# Shaping a nanobody against a bacterial DNA-binding protein

A surface that mixes greasy side chains, charged arginines and glycines poses an awkward chemical problem. A binder has to cover the hydrocarbon, accommodate the charges and fit against stretches that offer little but backbone. The target here, a bacterial DNA-binding protein, presented such a surface across its helices and loops.

Target sequence: MSIPESVFTRLSAELPPVVARAAVPRLLGGLISAGTLANEDSAGTGPAGRFYLGKKAAYEREALVAWLRDRLSASKKAKPGRREAA

Starting nanobody, 122 residues: QVQLAESGGGLVQAGGSLRLSCAASGRTLRAYGMGWFRQAPGKERDFVAGIFIELGLTYYADSVKGRFTITRDNYKNTLYLQMDSLKPEDTAVYYCKGSYGYDDDYETIDVWGQGTLVTVSS

Co-folded model of the target and the binder:
Amino acid sequence: MSIPESVFTRLSAELPPVVARAAVPRLLGGLISAGTLANEDSAGTGPAGRFYLGKKAAYEREALVAWLRDRLSASKKAKPGRREAA
Amino acid sequence: QVQLAESGGGLVQAGGSLRLSCAASGRTLRAYGMGWFRQAPGKERDFVAGIFIELGLTYYADSVKGRFTITRDNYKNTLYLQMDSLKPEDTAVYYCKGSYGYDDDYETIDVWGQGTLVTVSS
Repeated sequence: MSIPESVFTRLSAELPPVVARAAVPRLLGGLISAGTLANEDSAGTGPAGRFYLGKKAAYEREALVAWLRDRLSASKKAKPGRREAA
Repeated sequence: QVQLAESGGGLVQAGGSLRLSCAASGRTLRAYGMGWFRQAPGKERDFVAGIFIELGLTYYADSVKGRFTITRDNYKNTLYLQMDSLKPEDTAVYYCKGSYGYDDDYETIDVWGQGTLVTVSS
């Protein structure tokens, strides 16, 4: 099962402009845990431009949505050797 | 602990309508998302429709868009699926799913109902 593409457009319109990491599970219907985001940020693969509101990690909504889209797109592009044969 | 119970399934002719209900009980956890899935005989369980509860955002599989409508009654804590223009291909066991959070811990759990059978005859 995959998230319909239209969901990303709706999220870009409906999410608050700034999203605290702790709020992500609630706002995204439980699809992504805050633990997942913390691990991705530590690995350098999280949403771009992470910043802090006091002690709490936060993301601009556009960066969060782009990260979600890339996560699904990277899964769809999981055939990396096909183009390299040329 | 949350338990989910579906109802409203049955036999209907193609072109007909049904409304499924999913009642949640034992609620001590905050619901983050809810949705409907279905499983036809011999096939995998497929996504049908979902709600991001905080945002009120609904979304649908392409195969049901425009025919099915997901709604939630916060007062009764009940999720609904209105199914219109039913086709034989919609025949399946329909499952309700809820995603719930623990406090502010960063973890979620998924809860499934037992399912309700919908049969659409031609």

The structures were computed, and every change in binding was a prediction, not a measurement. Residues are numbered sequentially along each chain, not by an antibody scheme, and all swaps were in the nanobody.

At the start, the nanobody's three binding loops shared the site. In CDR1, Tyr32 lay against target Pro25, Arg26, Gly29 and Gly30. In CDR2, Phe52, Leu57 and Tyr59 covered a largely hydrophobic patch, while Glu54 formed a salt bridge with target Arg26. In CDR3, Tyr106 rested on target Ala22 and Ala34.

## p.Gly33Pro and p.Thr58Leu

The mutant combining p.Gly33Pro and p.Thr58Leu gave a large predicted loss against the starting design. Gly33 had only grazed target Gly29, and Thr58 target Arg10, yet the mutant could not be placed reliably. Proline restricts the backbone and removes its amide hydrogen, so it may have disturbed CDR1, although neither swap was tested alone.

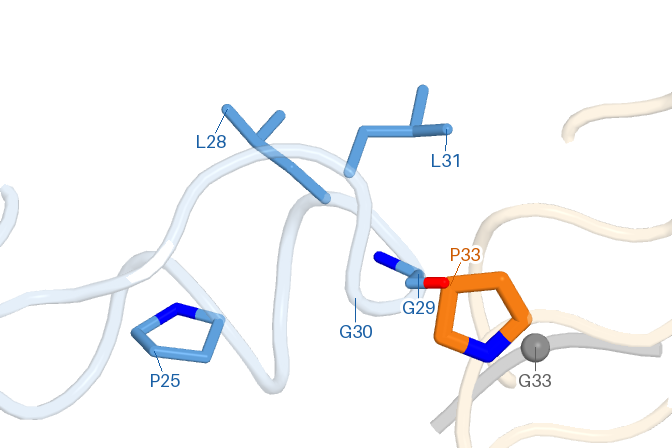
The p.Gly33Pro swap, overlaid on the earlier pose near target Gly29 and Gly30, with the old side chain gray, the new one orange and target residues blue. The close-ups each come from a single predicted structure, whose polar contacts are dashed; the text counts only contacts that most of the models share.

## p.Arg30Lys, p.Tyr32Asp and p.Leu57Glu

Together, p.Arg30Lys, p.Tyr32Asp and p.Leu57Glu brought a large predicted loss. No dependable pose emerged. Lysine kept the positive charge near target Arg26, but carboxylates replaced both the ring over target Pro25 and the leucine against target Arg10 and Leu11. Nearby arginines probably could not compensate for the missing nonpolar surface.

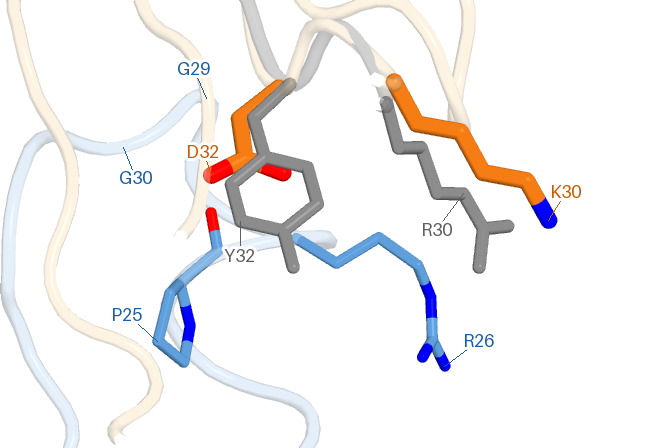
The p.Tyr32Asp and p.Arg30Lys swaps, overlaid on the earlier pose near target Pro25 and Arg26.

## p.Leu57Ile and p.Tyr106Leu

Pairing p.Leu57Ile with p.Tyr106Leu produced a predicted gain, and this mutant became the best design so far. Ile57 kept leucine's contacts with target Arg10 and Leu11, while Leu106 merely brushed target Ala34 and Gly35. Phe52 also reached target Gly29. Isoleucine, which branches nearer the backbone, may have fitted the helix better, but the credit could not be assigned.

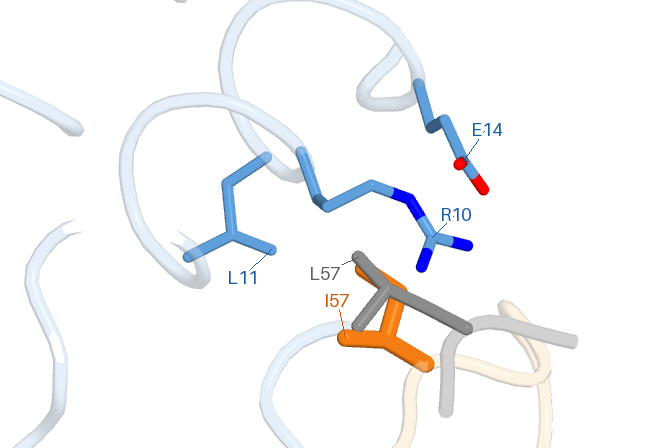
The p.Leu57Ile swap beside target Arg10, Leu11 and Glu14.

## p.Phe52Leu, p.Asp105Leu and p.Leu106Tyr

With p.Phe52Leu, p.Asp105Leu and p.Leu106Tyr came a predicted gain, and all three swaps were carried forward. Leu52 held target Leu28 and Leu31 but gave up Val7, Leu11 and Gly29. Position 105 remained peripheral, the restored Tyr106 settled on target Ala34 and Gly35, and Tyr32 left target Gly30. The contacts did not clearly explain the improvement.

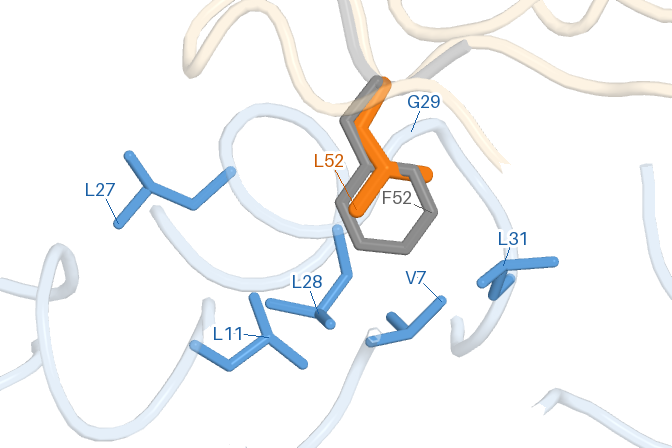
The p.Phe52Leu swap among target Val7, Leu11, Leu28 and Leu31.

## p.Gly33Leu, p.Leu105Ile and p.Tyr106His

The swaps p.Gly33Leu, p.Leu105Ile and p.Tyr106His caused a large predicted loss. Leu33 pressed on target Gly29 and Ile105 made a backbone hydrogen bond with target Gly35, but His106 only skimmed target Ser33. The nanobody shifted, and Leu52 lost target Leu31. Added bulk at position 33 may have displaced it from a closer fit.

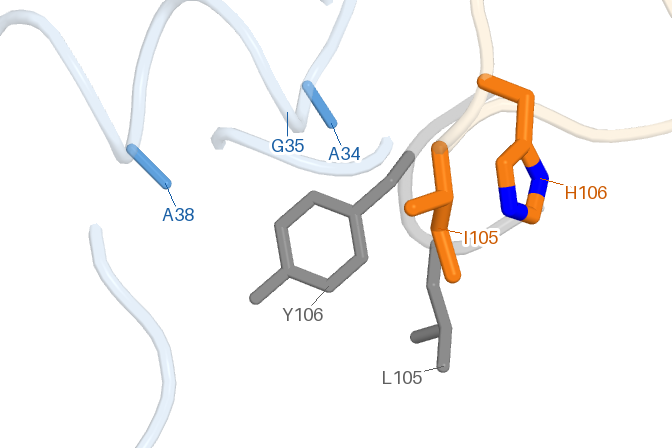
The p.Tyr106His and p.Leu105Ile swaps near target Ala34, Gly35 and Ala38.

## p.Leu52Ser and p.Ile57Val

Combining p.Leu52Ser and p.Ile57Val led to a large predicted loss. The complex had no trustworthy arrangement. Serine put a small polar group where leucine had met target Leu28 and Leu31, and valine shortened the side chain facing target Arg10 and Leu11. Together they probably left the hydrophobic patch underfilled.

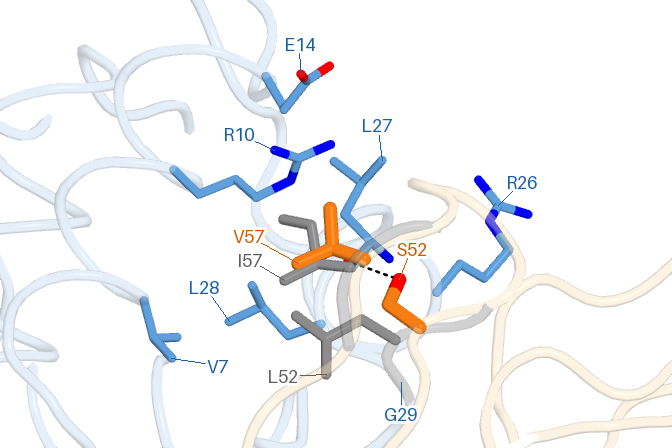
The p.Leu52Ser and p.Ile57Val swaps near target Val7, Arg10 and Leu28.

## p.Arg30Thr, p.Leu52Val and p.Tyr106Trp

For p.Arg30Thr, p.Leu52Val and p.Tyr106Trp, the result was a large predicted loss. Thr30 removed the like-charge pairing with target Arg26, but also the packing against it. Val52 touched target Leu28 and Gly29 and no longer reached Leu31. Trp106 added target Arg21, and Gly33 gained a backbone hydrogen bond, but these apparently did not offset the lost packing.

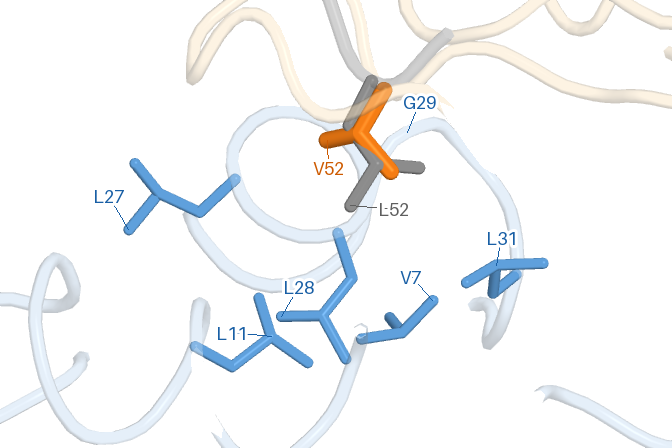
The p.Leu52Val swap near target Leu28, Gly29 and Leu31.

## p.Tyr59Phe, p.Ser99Gly and p.Thr108Ser

The mutant carrying p.Tyr59Phe, p.Ser99Gly and p.Thr108Ser showed a large predicted loss. Tyr59 had covered target Ile3, Pro4 and Val7, whereas Phe59 lay on Ser6, Val7 and Arg10 in a shifted pose. Gly99 stayed marginal, Ser108 hydrogen-bonded to the backbone of target Gly30, and Leu52 lost target Leu31. These small deletions may jointly have loosened the fit.

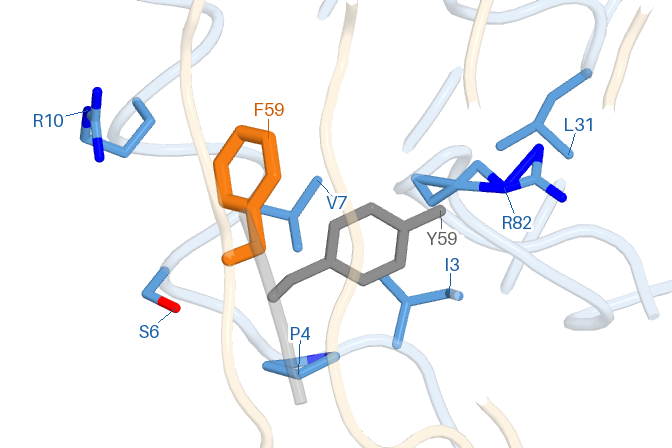
The p.Tyr59Phe swap near target Ile3, Pro4, Val7 and Arg10.

## p.Tyr32Trp, p.Leu52Phe and p.Ile57Leu

Introducing p.Tyr32Trp, p.Leu52Phe and p.Ile57Leu gave a large predicted loss. Trp32 kept tyrosine's partners and Phe52 regained target Val7 and Leu11, but the pose moved. Leu57 lost target Leu11, Arg30 left target Arg26, and Tyr59 left target Pro4. Phe52 and Leu57 had both been accommodated at the start, so the trouble may have been their combination with the larger ring at position 32.

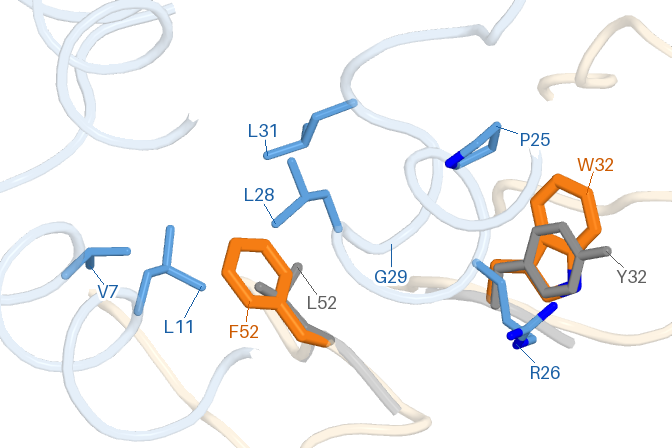
The p.Leu52Phe and p.Tyr32Trp swaps near target Leu11, Pro25, Arg26 and Leu28.

## p.Tyr32Lys, p.Leu52Ser and p.Tyr106His

A mutant with p.Tyr32Lys, p.Leu52Ser and p.Tyr106His suffered a large predicted loss. Its position on the target was uncertain. Lysine brought positive charge toward target Arg26, serine withdrew hydrocarbon from target Leu28 and Leu31, and histidine offered target Ala34 a smaller, more polar ring. Any of these could have contributed.

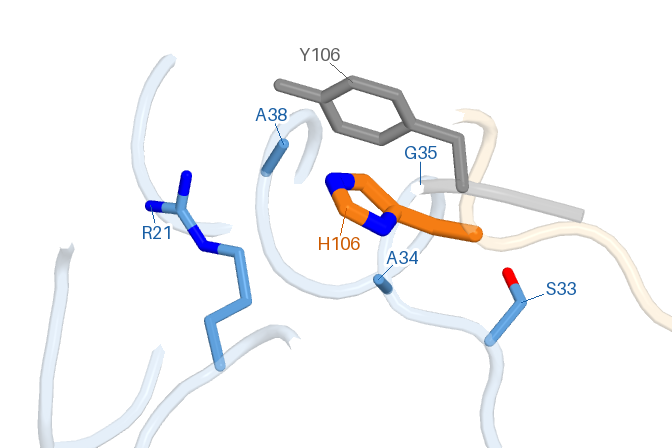
The p.Tyr106His swap, overlaid on the earlier pose near target Ala34 and Gly35.

## p.Tyr102Thr, p.Thr108Ile and p.Ile109Ala

The combination of p.Tyr102Thr, p.Thr108Ile and p.Ile109Ala yielded a predicted gain and became the best design so far. Thr108 had scarcely met the target, whereas Ile108 nestled against target Pro25, Gly30 and Ser33. Elsewhere, Gly33 formed a backbone hydrogen bond with target Gly29, Leu52 reached that same glycine, and Tyr106 reached target Arg21.

Isoleucine's extra hydrocarbon plausibly filled a gap. Positions 102 and 109 made no lasting contact before or after, but they could have helped by reshaping CDR3.

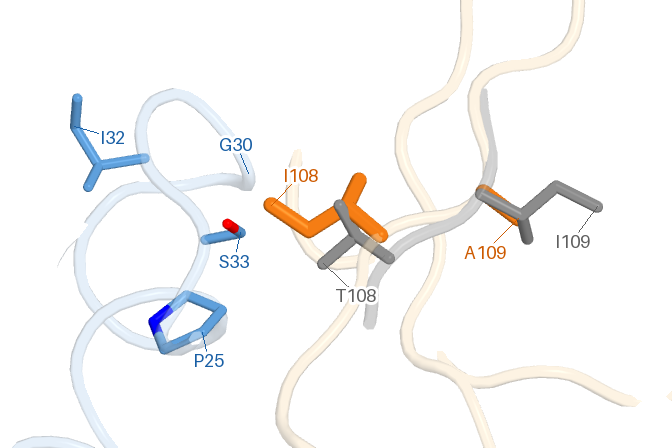
The p.Thr108Ile and p.Ile109Ala swaps near target Pro25, Gly30 and Ser33.

## p.Ile57Leu, p.Tyr106His and p.Glu107Tyr

Applying p.Ile57Leu, p.Tyr106His and p.Glu107Tyr resulted in a large predicted loss. Tyr106 had lain on target Arg21 and Ala34, with backbone hydrogen bonds to target Ala34 and Gly35. Neither His106 nor Tyr107 held a steady contact. Leu57 added target Val7, but the pose shifted and Leu55 left target Leu15. The release of this part of CDR3 was a plausible cause.

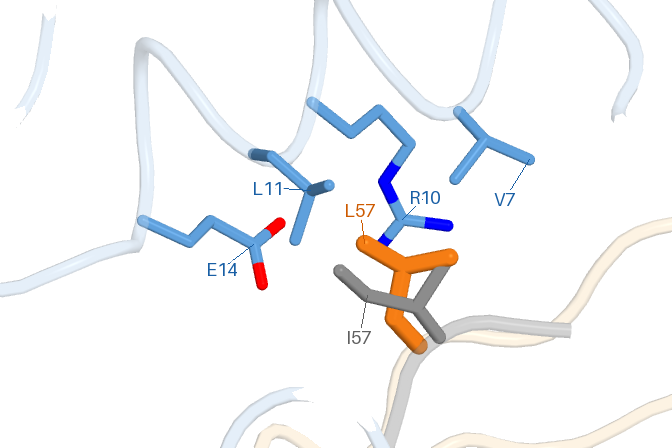
The p.Ile57Leu swap beside target Val7, Arg10 and Leu11.

## p.Tyr32Glu, p.Leu52His and p.Ile57Gln

The swaps p.Tyr32Glu, p.Leu52His and p.Ile57Gln ended in a large predicted loss. No convincing pose was found. Charged or polar groups now stood where the nanobody had covered target Pro25, Leu28, Leu31 and Leu11. Burying such groups costs them their bonds to water, which these nonpolar partners probably could not replace.

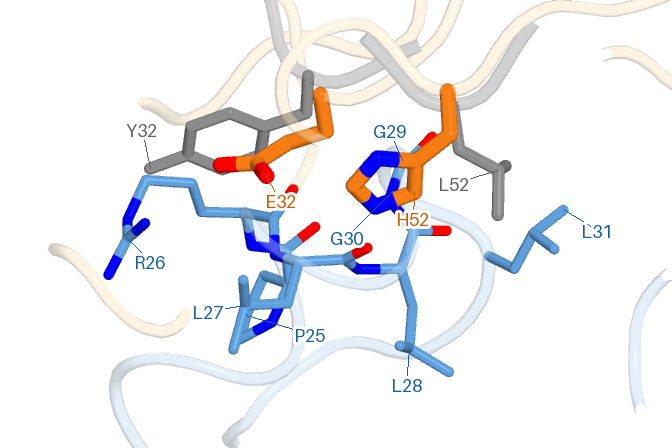
The p.Leu52His and p.Tyr32Glu swaps, overlaid on the earlier pose near target Arg26, Leu28 and Leu31.

## p.Arg30Lys and p.Tyr59Gln

Making p.Arg30Lys and p.Tyr59Gln together incurred a large predicted loss. Lys30 only grazed target Arg26, and Gln59 kept target Ile3 and Pro4 but lost Val7. Farther away, Tyr106 lost its contact with target Arg21 and its hydrogen bond to target Ala34. Arginine and tyrosine both have flat groups that may have packed better than their replacements.

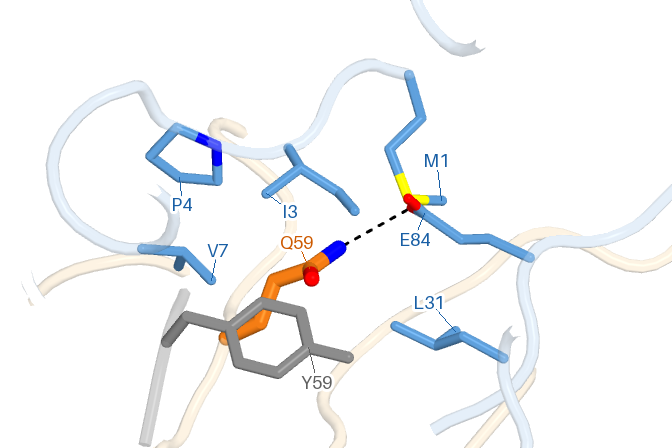
The p.Tyr59Gln swap near target Ile3, Pro4 and Val7.

## p.Ile57Tyr, p.Ser99Tyr and p.Tyr106Leu

With p.Ile57Tyr, p.Ser99Tyr and p.Tyr106Leu, the nanobody took a large predicted loss. It could not be placed with confidence. Leu106 had appeared in an earlier predicted gain, which made the new rings likelier suspects. They may have crowded target Arg10 and Leu11, or the Gly29–Gly30 loop that Ser99 had lightly touched.

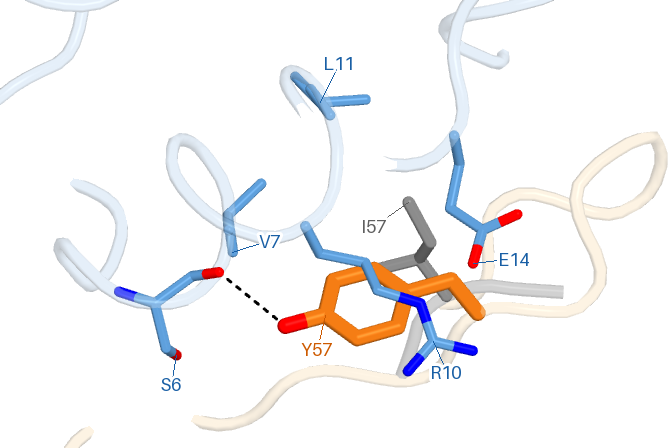
The p.Ile57Tyr swap near target Arg10, Leu11 and Glu14.

## p.Tyr32Glu, p.Ile57Leu and p.Tyr106Val

The mutant bearing p.Tyr32Glu, p.Ile57Leu and p.Tyr106Val registered a large predicted loss. Glu32 formed a salt bridge with target Arg26, and Val106 made backbone hydrogen bonds with target Ser33 and Gly35. However, the pose moved, and the nanobody's Leu52, Leu55, Leu57 and Ile108 lost target Leu31, Leu15, Leu11 and Pro25, respectively. The new salt bridge seemed a poor exchange for that packing.

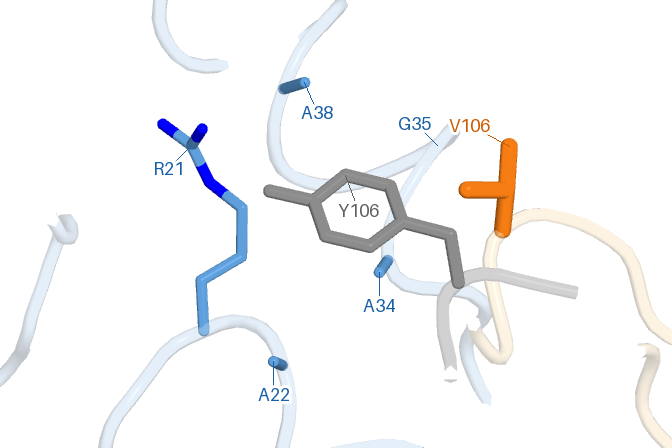
The p.Tyr106Val swap near target Arg21, Ala34 and Gly35.

## p.Gly33Ser and p.Ile57Met

From p.Gly33Ser and p.Ile57Met came a large predicted loss. The nanobody's new serine still hydrogen-bonded to the backbone of target Gly29, and Met57 added target Val7 to isoleucine's partners. Leu52, though unchanged, lost target Leu28, Gly29 and Leu31. Even a small side chain at position 33 may have wedged the surfaces apart, although methionine's role could not be separated.

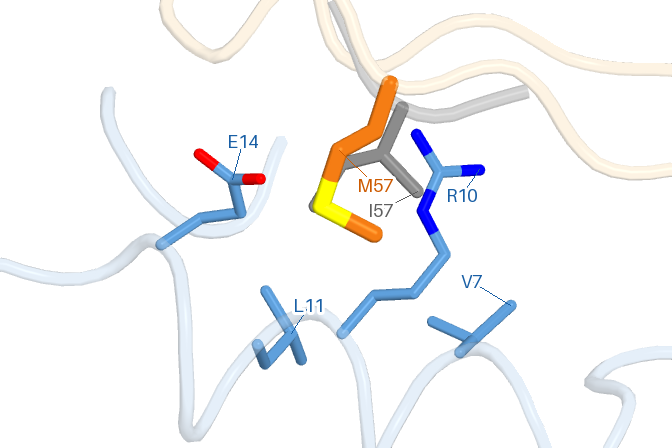
The p.Ile57Met swap beside target Val7, Arg10 and Leu11.

## p.Tyr32Asn, p.Gly56Leu and p.Glu107Gln

Together, p.Tyr32Asn, p.Gly56Leu and p.Glu107Gln gave a predicted loss, though not a large one. Asn32 retained target Pro25, Arg26 and Gly29, while positions 56 and 107 stayed at the fringe. Arg30 no longer had its charge close to target Arg26. The contacts explained little here, though asparagine offers less packing surface than tyrosine.

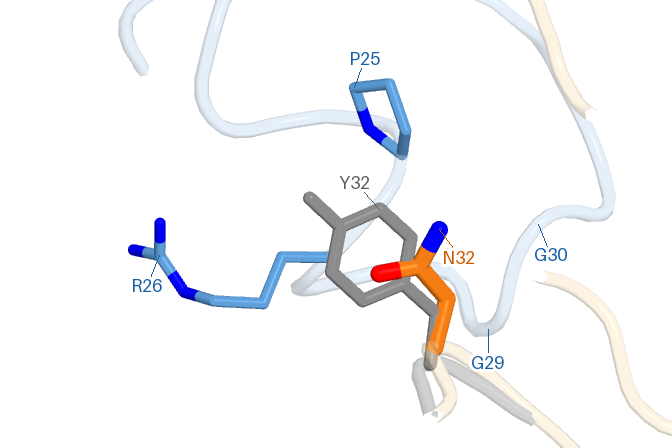
The p.Tyr32Asn swap near target Pro25, Arg26 and Gly29.

## p.Ile57Val and p.Tyr59Lys

Pairing p.Ile57Val with p.Tyr59Lys produced a large predicted loss. No reliable pose remained. Valine offered less hydrocarbon to target Arg10 and Leu11, and lysine replaced the ring over target Ile3, Pro4 and Val7 with a flexible, charged chain. Both swaps probably weakened the same edge of the interface.

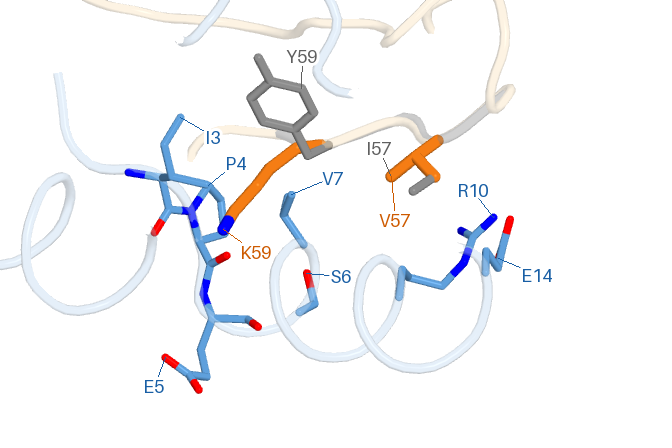
The p.Tyr59Lys and p.Ile57Val swaps, overlaid on the earlier pose near target Ile3, Val7 and Arg10.

## What this target wants from a binder

The best design overall carried p.Phe52Leu, p.Leu57Ile, p.Tyr102Thr, p.Asp105Leu, p.Thr108Ile and p.Ile109Ala. It showed a large predicted gain over the start, with a confidently modelled interface.

Final sequence: QVQLAESGGGLVQAGGSLRLSCAASGRTLRAYGMGWFRQAPGKERDFVAGILIELGITYYADSVKGRFTITRDNYKNTLYLQMDSLKPEDTAVYYCKGSYGTDDLYEIADVWGQGTLVTVSS

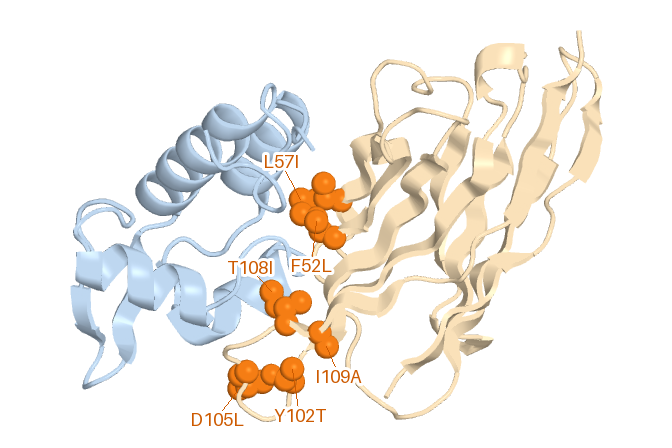
The whole final complex, with the target pale blue, the nanobody pale orange and side chains that differ from the start as orange spheres.

Because swaps always came in groups, preferences at single positions remained inferences. The predictions favored medium-sized hydrophobic side chains in CDR2: Leu52 against target Leu28 and Leu31, Leu55 against target Leu15 and Leu27, and Ile57 against target Arg10 and Leu11. Tyrosines suited position 59, over target Ile3, Pro4 and Val7, and position 32, over target Pro25 and Arg26.

Around the target's glycine-rich loop, they favored Gly33, with its backbone bonded to target Gly29, and nonpolar Ile108 against target Pro25 and Gly30. Tyr106 combined packing with backbone hydrogen bonds to target Ala34 and Gly35, although leucine was once tolerated there. Arg30 was retained beside target Arg26 despite their like charges. Salt bridges from Glu54 to target Arg26 and from framework Glu44 to target Lys79 completed the interface but were never tested by a swap.

The predictions disfavored mutants with polar or shortened side chains at positions 52 and 57, anything but glycine at 33, replacements for the tyrosines at 32 and 59, or histidine at 106. Above all, they favored keeping the hydrophobic patch closely covered over adding a hydrogen bond or salt bridge at its expense.